A helical surface that mixes opposite charges with small alanines and threonines poses a chemical problem: a binder must accommodate polar groups while fitting closely over shallow patches. Here that surface belongs to the bacterial cobalamin biosynthesis protein CbiX, and the binder is an antibody Fv. Nothing is measured in a laboratory; every structure and outcome is a computed prediction.

Target: MHTEKFLLIVDHGSKRPEAAAFLERLATQVATAKPDWQVRTAHLEICPPDIAEAIDRCVGDGAREIVIQPFFLLPGRHTREDIPAIAEAARVKHANCTIRVGAAIGEDDQMVEILVRRATALLAETS

Starting antibody: VH: EVQLVESGGGLVQPGGSLRLSCAASGYTFTRDIMNWVRQAPGKGLEWVGDILFSYDTANYNQNFKDRFTISRDKSKNTAYLQMNSLRAEDTAVYYCARVNVQGKGGKPFAYWGQGTLVTVSS VL: DIQMTQSPSSLSASVGDRVTITCRASESSSGLLLLVVNWFQQKPGKAPKLLIYSTSYLASGVPSRFSGSGSGTDFTLTISSLQPEDFATYYCHQQGLFPSAFGQGTKVEIK

Predicted complex (target, then binder):
């Protein structure tokens, strides 16, 4: 029996639909790259689903392992405290599900490569 | 099963406008991205743009600038391609294609419509 | 901004032949973003049909003689033993956040 891997990408939340739409497109692309993963989105506040609701839905869909990846550039209170606290409450509620919380997305050496690549492309344009 | 049917193609004069429809059936909830892809006679496939149904947000191939607009009507489960200022080079078969990789059996671009022909000619 | 180049642009083959079509992306996405390629078959007057998704996954109902592989910027579609119904045009396709890109196509003809 194969248990699907669940990735939950979370942001702060926004009243602007463009932000939520971007996150859904990103999740779709990750799932395209990893077709054996279930990729979902959630928001810390402002718009649905919130993180706790999204975890409940993943468990209801058979999740036994959930990785929560904060889509936050910098570490801060939300990534160090608020999201981990929500994850801990969810572990208590869903005892048969392993829930892990990643670091802020900007804490990755690839940020250097992204910046260099993007700046290099702009510098190559003639003005 | 998901089915896609394009309609609205036909003959139009240069400078004219035309709206294509892509009606989807066989779903109730979806995180669909509906794509428009065209193929000029004897040529390859060209991506026109897409729309995320959940949030009515669209992306476009730069070659079409502001001439084309993609929209949708959730109540009719239909995506639209509004084409303005049409040119002879816009003559093509226009396909819609679905991307839904969430949930059971989801695969990118697994479902295509049969296409609708747009001819831009005097 | 990725461009997909297929090789060859056309080929002639006999039933039973092994056919390999290649697809090269113009530039890797810097090595972090997993580049994935879909493969489509198109017969005259018909819509494209998905054969391979996510580089190597066989689509539903597609015969096992079709296979896909690749990584980085180089991808291949292989037909292990060509059948009469396989004479068609084949397209590779890179799906990214924006924009997506198709290769120019490879026409496989009966010898």
């Amino acid at each position: 029996m194969h248990t699907e891997k669940f990735l939950l990408i979370v942001d702060h939340g926004s009243k602007r639909p463009e932000a939520a739409a971007f996150l859904e497109r990103l999740a779709t692309q990750v799932a395209t790259a990893k077709p054996d993963w279930q990729v979902r989105t959630a928001h810390l506040e402002i718009c649905p689903p919130d993180i706790a609701e999204a975890i409940d839905r993943c468990v209801g869909d058979g999740a036994r392992e959930i990785v929560i990846q904060p889509f936050f550039l910098l570490p801060g209170r939300h990534t160090r405290e608020d999201i981990p606290a929500i994850a801990e409450a969810a572990r208590v509620k869903h005892a048969n599900c392993t829930i892990r919380v990643g670091a802020a997305i900007g804490e990755d050496d690839q940020m250097v490569e992204i910046l260099v690549r993007r700046a290099t492309a702009l510098l190559a344009e003639t003005s | 099963e998901v089915q896609l049917v394009e309609s609205g193609g036909g003959l139009v004069q240069p400078g004219g406008s035309l709206r294509l429809s892509c009606a989807a059936s066989g779903y109730t909830f979806t995180r669909d991205i509906m794509n428009w892809v065209r193929q000029a006679p004897g040529k390859g496939l060209e991506w026109v743009g897409d729309i995320l149904f959940s949030y009515d947000t669209a992306n476009y191939n730069q070659n079409f600038k502001d001439r084309f607009t993609i929209s949708r009507d959730k109540s009719k489960n239909t995506a639209y391609l509004q084409m303005n200022s049409l040119r002879a080079e816009d003559t093509a078969v226009y396909y819609c294609a679905r991307v839904n990789v969430q949930g059971k059996g989801g695969k990118p671009f697994a479902y295509w419509g049969q296409g609708t022909l747009v001819t831009v000619s005097s | 901004d990725i461009q997909m180049t297929q090789s060859p642009s056309s080929l002639s083959a006999s039933v039973g032949d092994r056919v390999t079509i290649t697809c090269r992306a113009s530039e890797s996405s810097s090595g972090l973003l997993l580049l994935v390629v879909n493969w489509f078959q198109q017969k005259p007057g018909k819509a494209p049909k998905l054969l391979i998704y996510s580089t190597s996954y066989l689509a539903s109902g597609v015969p096992s003689r079709f296979s896909g592989s690749g990584s980085g910027t180089d991808f291949t579609l292989t037909i292990s033993s060509l059948q009469p119904e396989d004479f068609a045009t084949y397209y590779c396709h890179q799906q990214g956040l924006f924009p997506s890109a198709f290769g120019q196509g490879t026409k496989v003809e009966i010898k």

H: and L: mark the antibody's heavy and light chains, each numbered sequentially, and unprefixed residues are the target's. Each candidate is built on and compared with the incumbent, the best design so far.

## Candidate 1

Q: What follows from H:p.Leu52Gln, H:p.Ser54Val and L:p.Leu97Thr? In CDR-H2, H:Leu52 rests against Ala21 and Arg25, and H:Ser54 hydrogen-bonds to Glu24. In CDR-L3, L:Leu97 meets Arg25, Leu26 and Gln29.

A: Predicted affinity falls sharply, and no reliable complex emerges. Valine cannot keep serine's hydrogen bond, a possible cause.

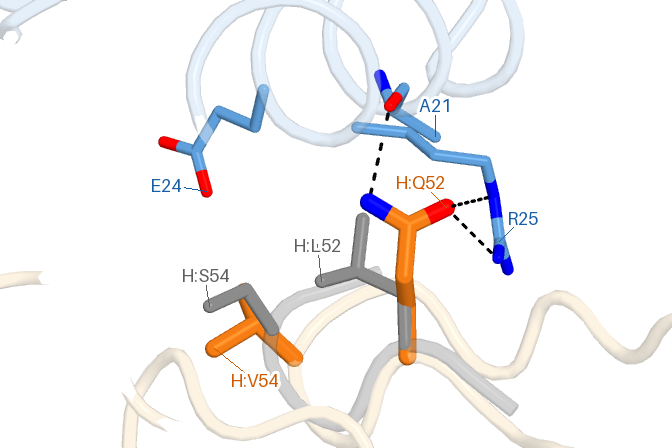
H:p.Leu52Gln and H:p.Ser54Val near Ala21, Glu24 and Arg25, with old side chains gray, new ones orange and target residues blue. Each close-up shows one of several predicted models, with close polar atoms joined by dashes; the text goes by what most predictions agree on, which may be fewer bonds.

## Candidate 2

Q: Suppose H:p.Leu52Gln comes with H:p.Thr57Val and L:p.Gln95Phe? H:Thr57 touches Ala21 and makes a backbone hydrogen bond with Arg25; L:Gln95 makes one with Gln29.

A: Computed binding goes up, giving a new incumbent. H:Gln52 keeps leucine's contacts and adds hydrogen bonds to Arg25 and the Ala21 backbone, so an amide plausibly suits this partly polar spot. H:Val57 covers Ala21, L:Phe95 meets Thr28, and H:Gly103 gains a backbone hydrogen bond with Gln38. The credit cannot be divided.

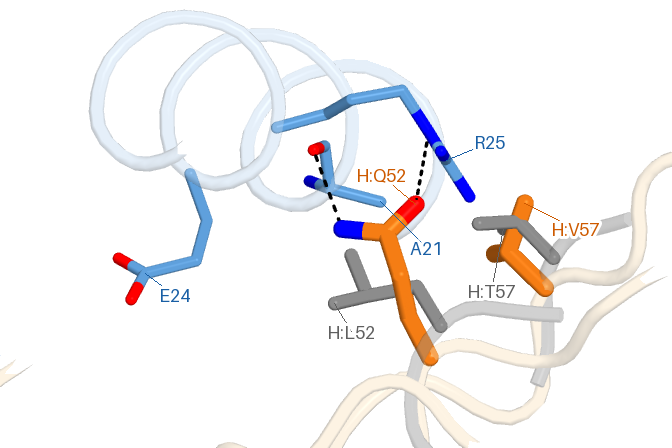
H:p.Leu52Gln and H:p.Thr57Val beside Ala21, Glu24 and Arg25.

## Candidate 3

Q: What about H:p.Val99His, L:p.Ser30Gln and L:p.Phe98Leu, where the old residues only graze Thr28, Arg117 and Gln29, respectively?

A: Predicted affinity holds about level, and the incumbent stays. L:Leu98 reaches Arg25, but the histidine and glutamine remain marginal, perhaps explaining the small effect.

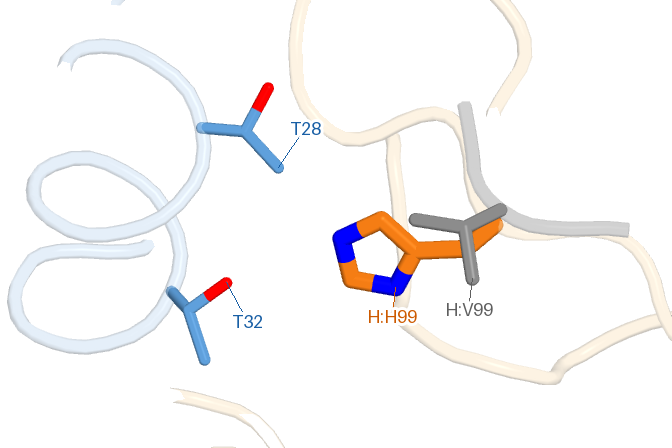
H:p.Val99His near Thr28 and Thr32.

## Candidate 4

Q: How do H:p.Ile33Thr, H:p.Gln52Glu and H:p.Gly103Leu fare? The old residues cover Thr28, bond to Ala21 and Arg25, and bond to Gln38, respectively.

A: They come out far behind in the prediction, without a dependable placement. Glutamate loses the amide's hydrogen-bond donor and brings negative charge near Glu24, which may contribute.

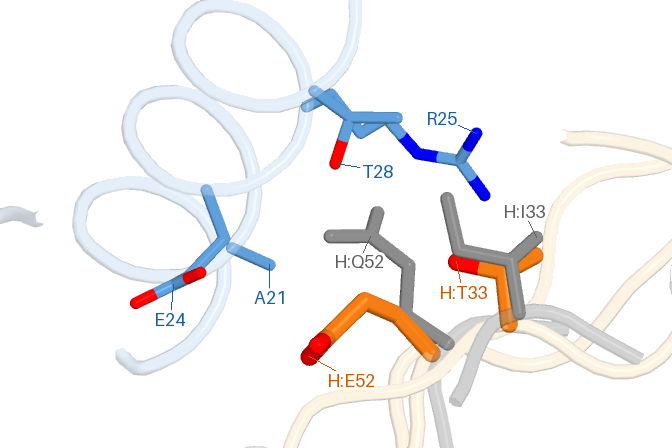
H:p.Gln52Glu and H:p.Ile33Thr with Ala21, Glu24, Arg25 and Thr28.

## Candidate 5

Q: And H:p.Asp50Pro, L:p.Ser54Ile and L:p.Leu97Trp? H:Asp50 forms a salt bridge with Arg25, L:Ser54 bonds to the Thr32 backbone and touches Pro35, and L:Leu97 now just brushes Gln29.

A: This is a much poorer predicted binder, with no trustworthy pose. Removing both the carboxylate and the hydroxyl probably costs polar anchors.

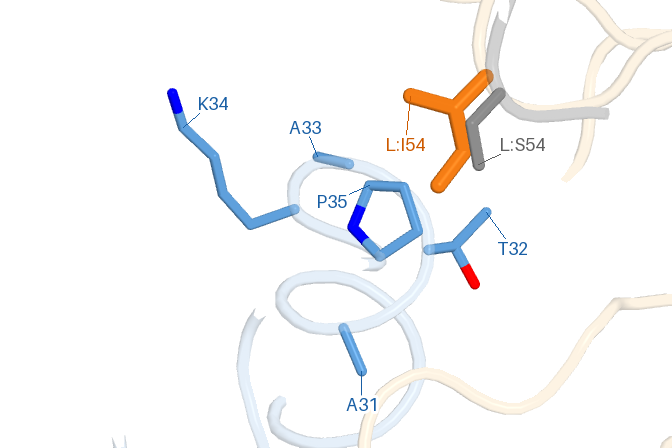
L:p.Ser54Ile laid onto the earlier pose, near target residues Ala31 through Pro35.

## Candidate 6

Q: What do H:p.Ile33Ser, H:p.Tyr55Phe and L:p.Gly31Ser do? H:Ile33 contacts Thr28, H:Tyr55 lies over Ala20, Ala21 and Glu24, and L:Gly31 has no stable partner.

A: They are expected to hurt. H:Phe55 keeps the ring's contacts and L:Ser31 skims Glu113, but H:Ser33 lets go of Thr28, the most visible loss.

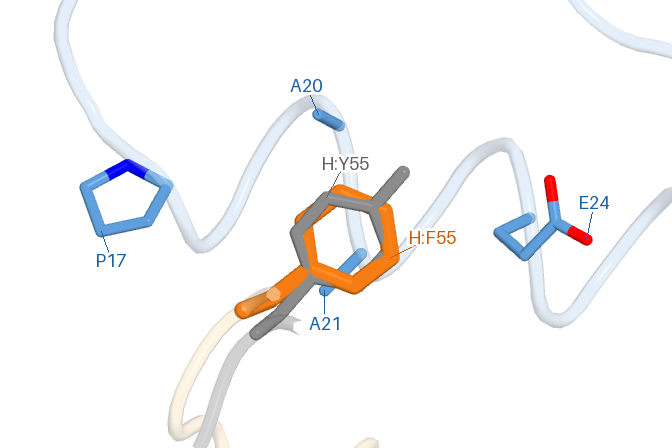
H:p.Tyr55Phe over Pro17, Ala20, Ala21 and Glu24.

## Candidate 7

Q: What happens with H:p.Gly103Glu and L:p.Gly96Ser, whose glycines make backbone hydrogen bonds with Gln38 and Gln29, respectively?

A: Computed binding hardly moves, so neither is kept. L:Ser96 preserves its bond, while H:Glu103 loses contact, suggesting that the Gln38 bond is dispensable.

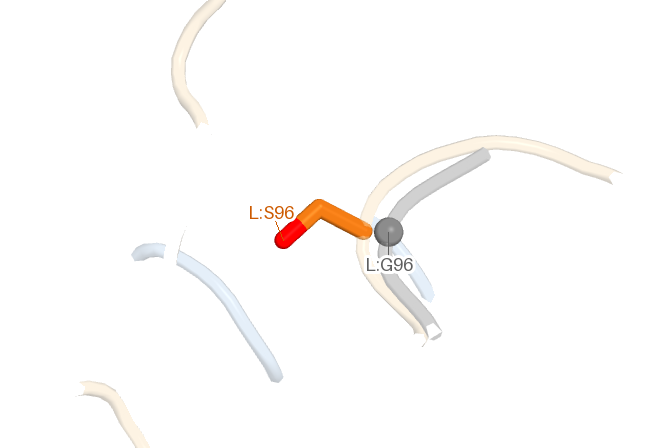
L:p.Gly96Ser, with no target residue close enough to draw.

## Candidate 8

Q: Where do H:p.Tyr55Gly, H:p.Val99Ile and L:p.Tyr53Ile lead? H:Tyr55 covers the alanine patch, H:Val99 grazes Thr28, and the framework residue L:Tyr53 leans on Pro35.

A: Predicted affinity falls steeply, leaving the pose uncertain. Flat rings fit well against alanine and proline, so losing both tyrosines is a likely cause.

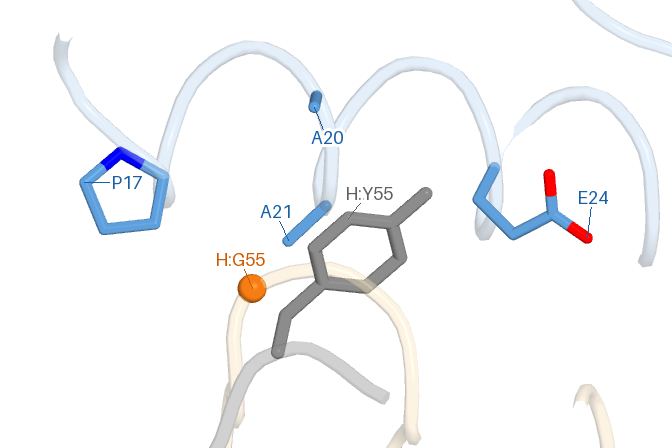
H:p.Tyr55Gly laid onto the earlier pose, by Pro17, Ala20, Ala21 and Glu24.

## Candidate 9

Q: What of H:p.Asn59Tyr, H:p.Val99Gln and L:p.Phe98Ser, replacing light contacts with Arg25, Thr28 and Gln29?

A: Computed binding goes down. H:Tyr59 settles against Arg25, H:Gln99 against Thr28 and L:Phe95 against Gln29, but L:Ser98 disengages, H:Ile33 leaves Thr28 and H:Val101 leaves Ala31. The gains apparently cannot repay the lost nonpolar contacts.

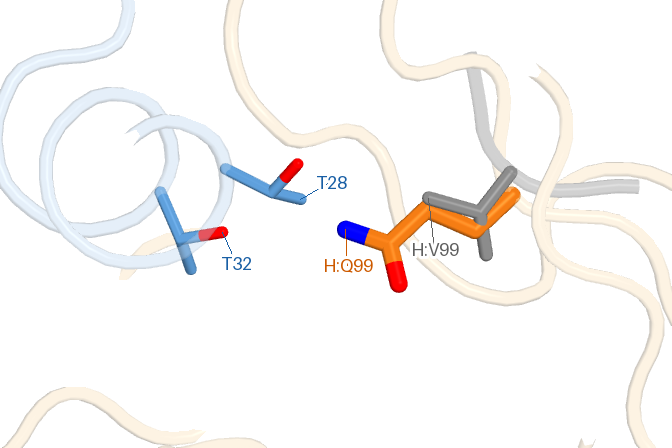
H:p.Val99Gln beside Thr28 and Thr32.

## Candidate 10

Q: What results from H:p.Gln52Asp, H:p.Gly103Lys and L:p.Leu33Phe? H:Gln52 bonds to Ala21 and Arg25, H:Gly103 bonds to Gln38, and L:Leu33 makes no lasting contact.

A: The set is expected to hurt greatly. L:Phe33 finds Gln110 and L:Leu97 finds Phe22, but H:Lys103 scarcely meets Gln38 and H:Asp52 loses glutamine's hydrogen bonds. As with glutamate, an acid near Glu24 seems unsuitable.

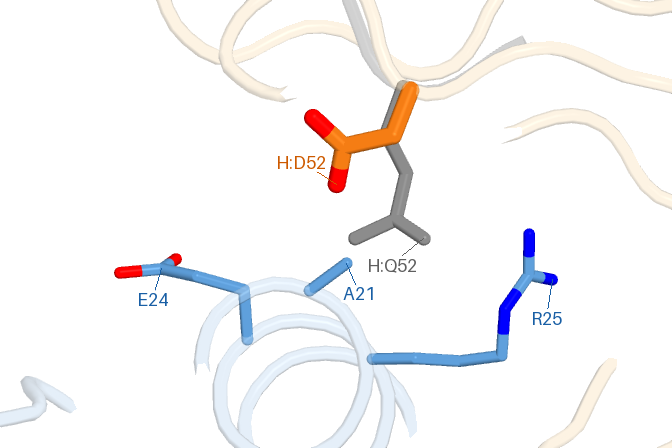
H:p.Gln52Asp near Ala21, Glu24 and Arg25.

## Candidate 11

Q: How does the Ala21 patch, where H:Gln52 and H:Val57 both sit, respond to H:p.Gln52Tyr and H:p.Val57Ile?

A: The pair lands far behind in the prediction, with no convincing complex. Both side chains grow and the amide disappears, so crowding or lost hydrogen bonds could be responsible.

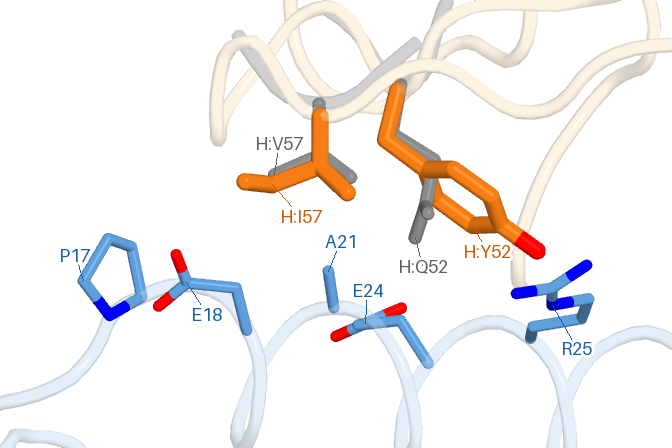
H:p.Gln52Tyr and H:p.Val57Ile among Pro17, Glu18, Ala21, Glu24 and Arg25.

## Candidate 12

Q: What comes of H:p.Val101Ser, L:p.Tyr57Asn and L:p.Phe95Tyr? H:Val101 contacts Thr28 and Ala31, L:Tyr57 contacts Pro35, and L:Phe95 contacts Thr28.

A: Predicted affinity falls. Each replacement is more polar and only skims the target, suggesting that these spots reward nonpolar surface.

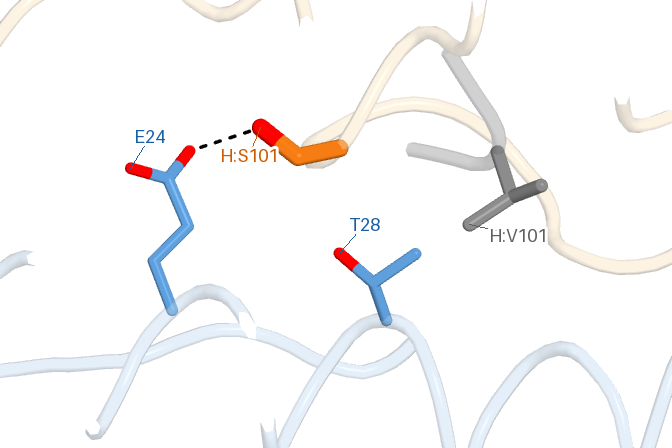
H:p.Val101Ser near Glu24 and Thr28, with the old binder laid onto the new pose.

## Candidate 13

Q: And H:p.Ser54Arg, L:p.Gly96Met and L:p.Leu97Thr? H:Ser54 now lacks a steady partner, L:Gly96 makes its backbone bond with Gln29, and L:Leu97 brushes that residue.

A: This is a better predicted binder and becomes the incumbent. L:Met96 keeps the bond and lays its flexible side chain across Gln29, Thr32 and Ala33, the likeliest source of the gain. H:Arg54 only grazes Glu24, and L:Thr97 only grazes Gln29.

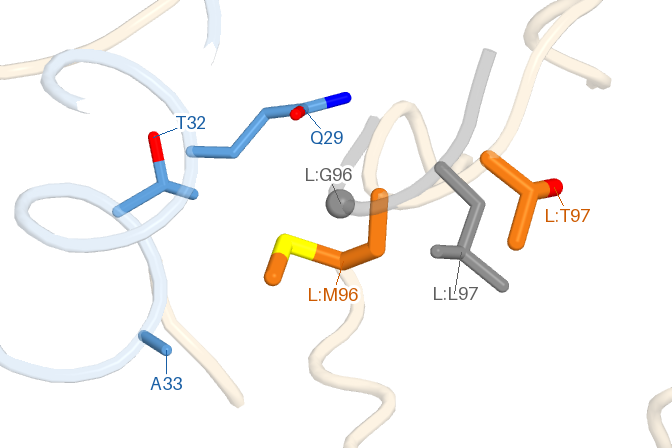
L:p.Gly96Met and L:p.Leu97Thr alongside Gln29, Thr32 and Ala33.

## Candidate 14

Q: What follows H:p.Asp50Asn, H:p.Pro108Tyr and L:p.Phe95Trp? H:Asp50 pairs with Arg25, H:Pro108 skims Thr32, and L:Phe95 now has a backbone hydrogen bond with Gln29.

A: Computed binding drops a long way, and the pose shifts. H:Tyr108 and H:Gln102 bond to the backbones of Ala31 and Trp37, and L:Trp95 meets Thr28. However, H:Ile33 leaves Thr28, and both H:Asn50 and H:Gln52 lose Arg25. Neutralizing the aspartate may release an anchor, though the added bulk could also move the antibody.

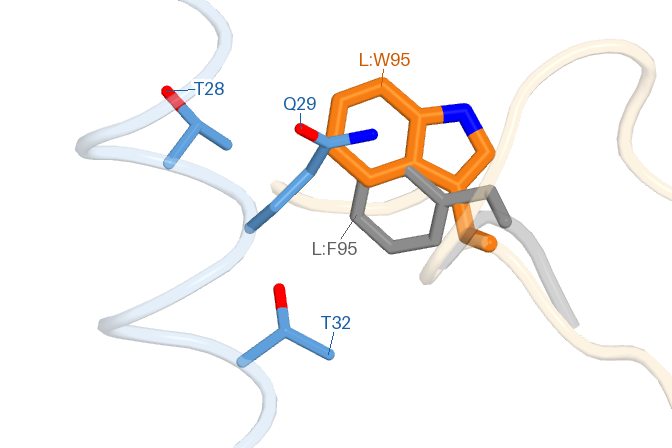
L:p.Phe95Trp with Thr28, Gln29 and Thr32.

## Candidate 15

Q: What about L:p.Tyr53Ile and L:p.Phe95Leu, at the residues engaging Pro35 and Gln29?

A: They come out behind in the prediction. L:Ile53 hardly reaches Pro35, while L:Leu95 meets Thr32. H:Arg54 gains a bond to the Pro48 backbone, and H:Val101 trades Ala31 for Glu24. Branched side chains seem to replace these rings imperfectly.

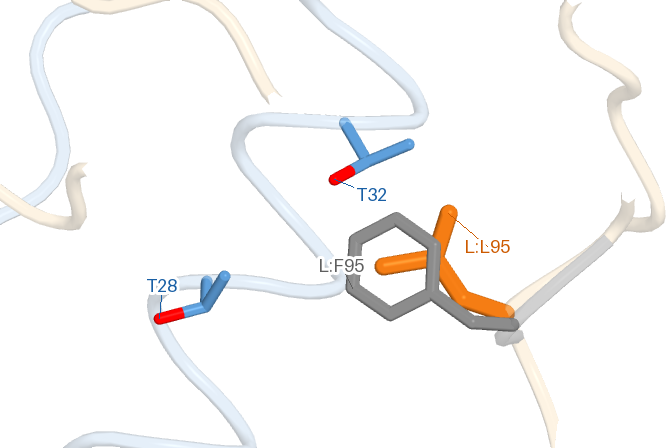
L:p.Phe95Leu near Thr28 and Thr32.

## Candidate 16

Q: How do H:p.Arg31Asp and L:p.Phe98Leu fare? In CDR-H1, H:Arg31 forms a salt bridge with Glu24 but lies near the target's positive Arg57. L:Phe98 has no stable contact.

A: Predicted affinity rises, and both join the incumbent. L:Leu98 contacts Arg25, H:Gln52 gains a hydrogen bond to Glu24, and H:Gln102 meets Arg40. H:Val101 moves from Thr28 and Ala31 to Glu24, and H:Ile33 leaves Thr28. Relief of repulsion from Arg57 may help, yet H:Asp31 now sits near the like-charged Glu24, so the contacts explain the gain only partly.

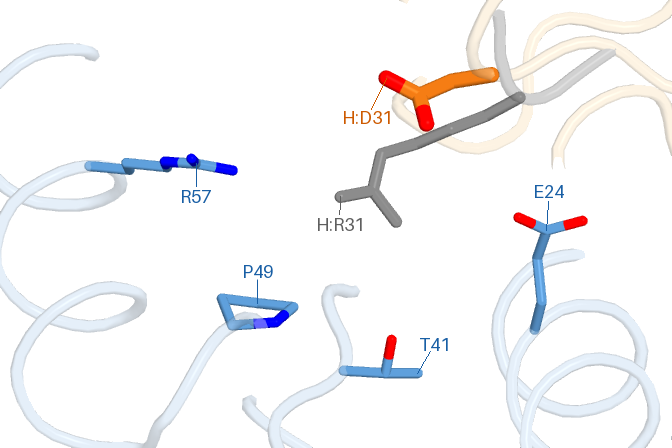
H:p.Arg31Asp with target residues Glu24, Thr41, Pro49 and Arg57.

## Candidate 17

Q: What do H:p.Arg54Trp and L:p.Ser30Val do? H:Arg54 grazes Glu24, and L:Ser30 makes a backbone hydrogen bond with Arg117.

A: Computed binding goes down sharply. Neither replacement holds the target, H:Gln52 and H:Val101 lose Glu24, and H:Lys104 loses a salt bridge with Asp61. Nonpolar substitutions at these edges may unsettle the wider interface.

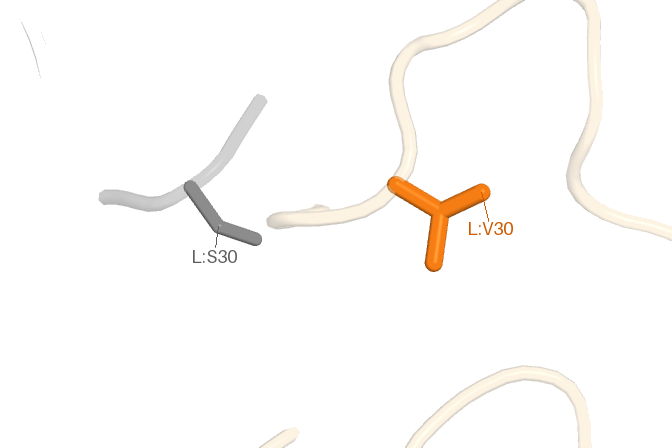
L:p.Ser30Val with the old binder laid onto the new pose and no target residue close enough to draw.

## What the target wants

The best design is candidate 16, which also carries the substitutions of candidates 2 and 13. It is a far better predicted binder than the start, with a confidently modelled interface.

Final antibody: VH: EVQLVESGGGLVQPGGSLRLSCAASGYTFTDDIMNWVRQAPGKGLEWVGDIQFRYDVANYNQNFKDRFTISRDKSKNTAYLQMNSLRAEDTAVYYCARVNVQGKGGKPFAYWGQGTLVTVSS VL: DIQMTQSPSSLSASVGDRVTITCRASESSSGLLLLVVNWFQQKPGKAPKLLIYSTSYLASGVPSRFSGSGSGTDFTLTISSLQPEDFATYYCHQFMTLPSAFGQGTKVEIK

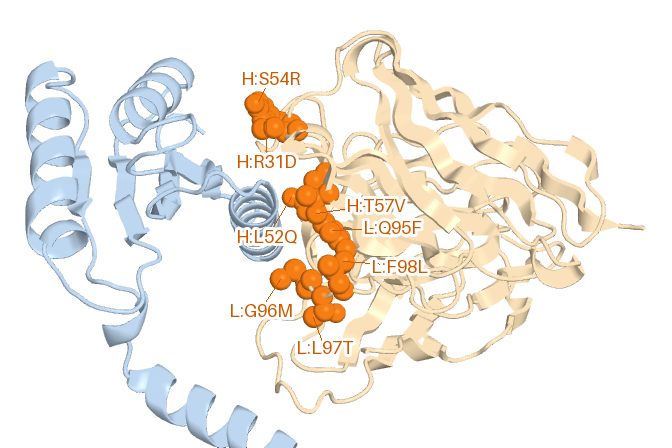
The final complex, with the target pale blue, the binder pale orange and side chains that differ from the start as orange spheres.

Because substitutions arrive in groups, the preferences at single positions are inferences. Around Ala21, Glu24 and Arg25, the predictions favor an acid at H:50, glutamine's neutral amide at H:52, an aromatic ring at H:55 and compact nonpolar residues at H:57, H:101 and L:98. Along Gln29 to Pro35, they favor phenylalanine at L:95, methionine at L:96, a small hydroxyl at L:54 and tyrosines at L:53 and L:57. At the edges, L:Ser30 and H:Lys104 supply polar links to Arg117 and Asp61.

The predictions argue against acids or a bulky ring at H:52, removing the charge at H:50, making H:33 small and polar, and stripping the rings that cover the alanines and Pro35. Hydrophobic replacements at H:54 also appear only in much poorer predicted binders.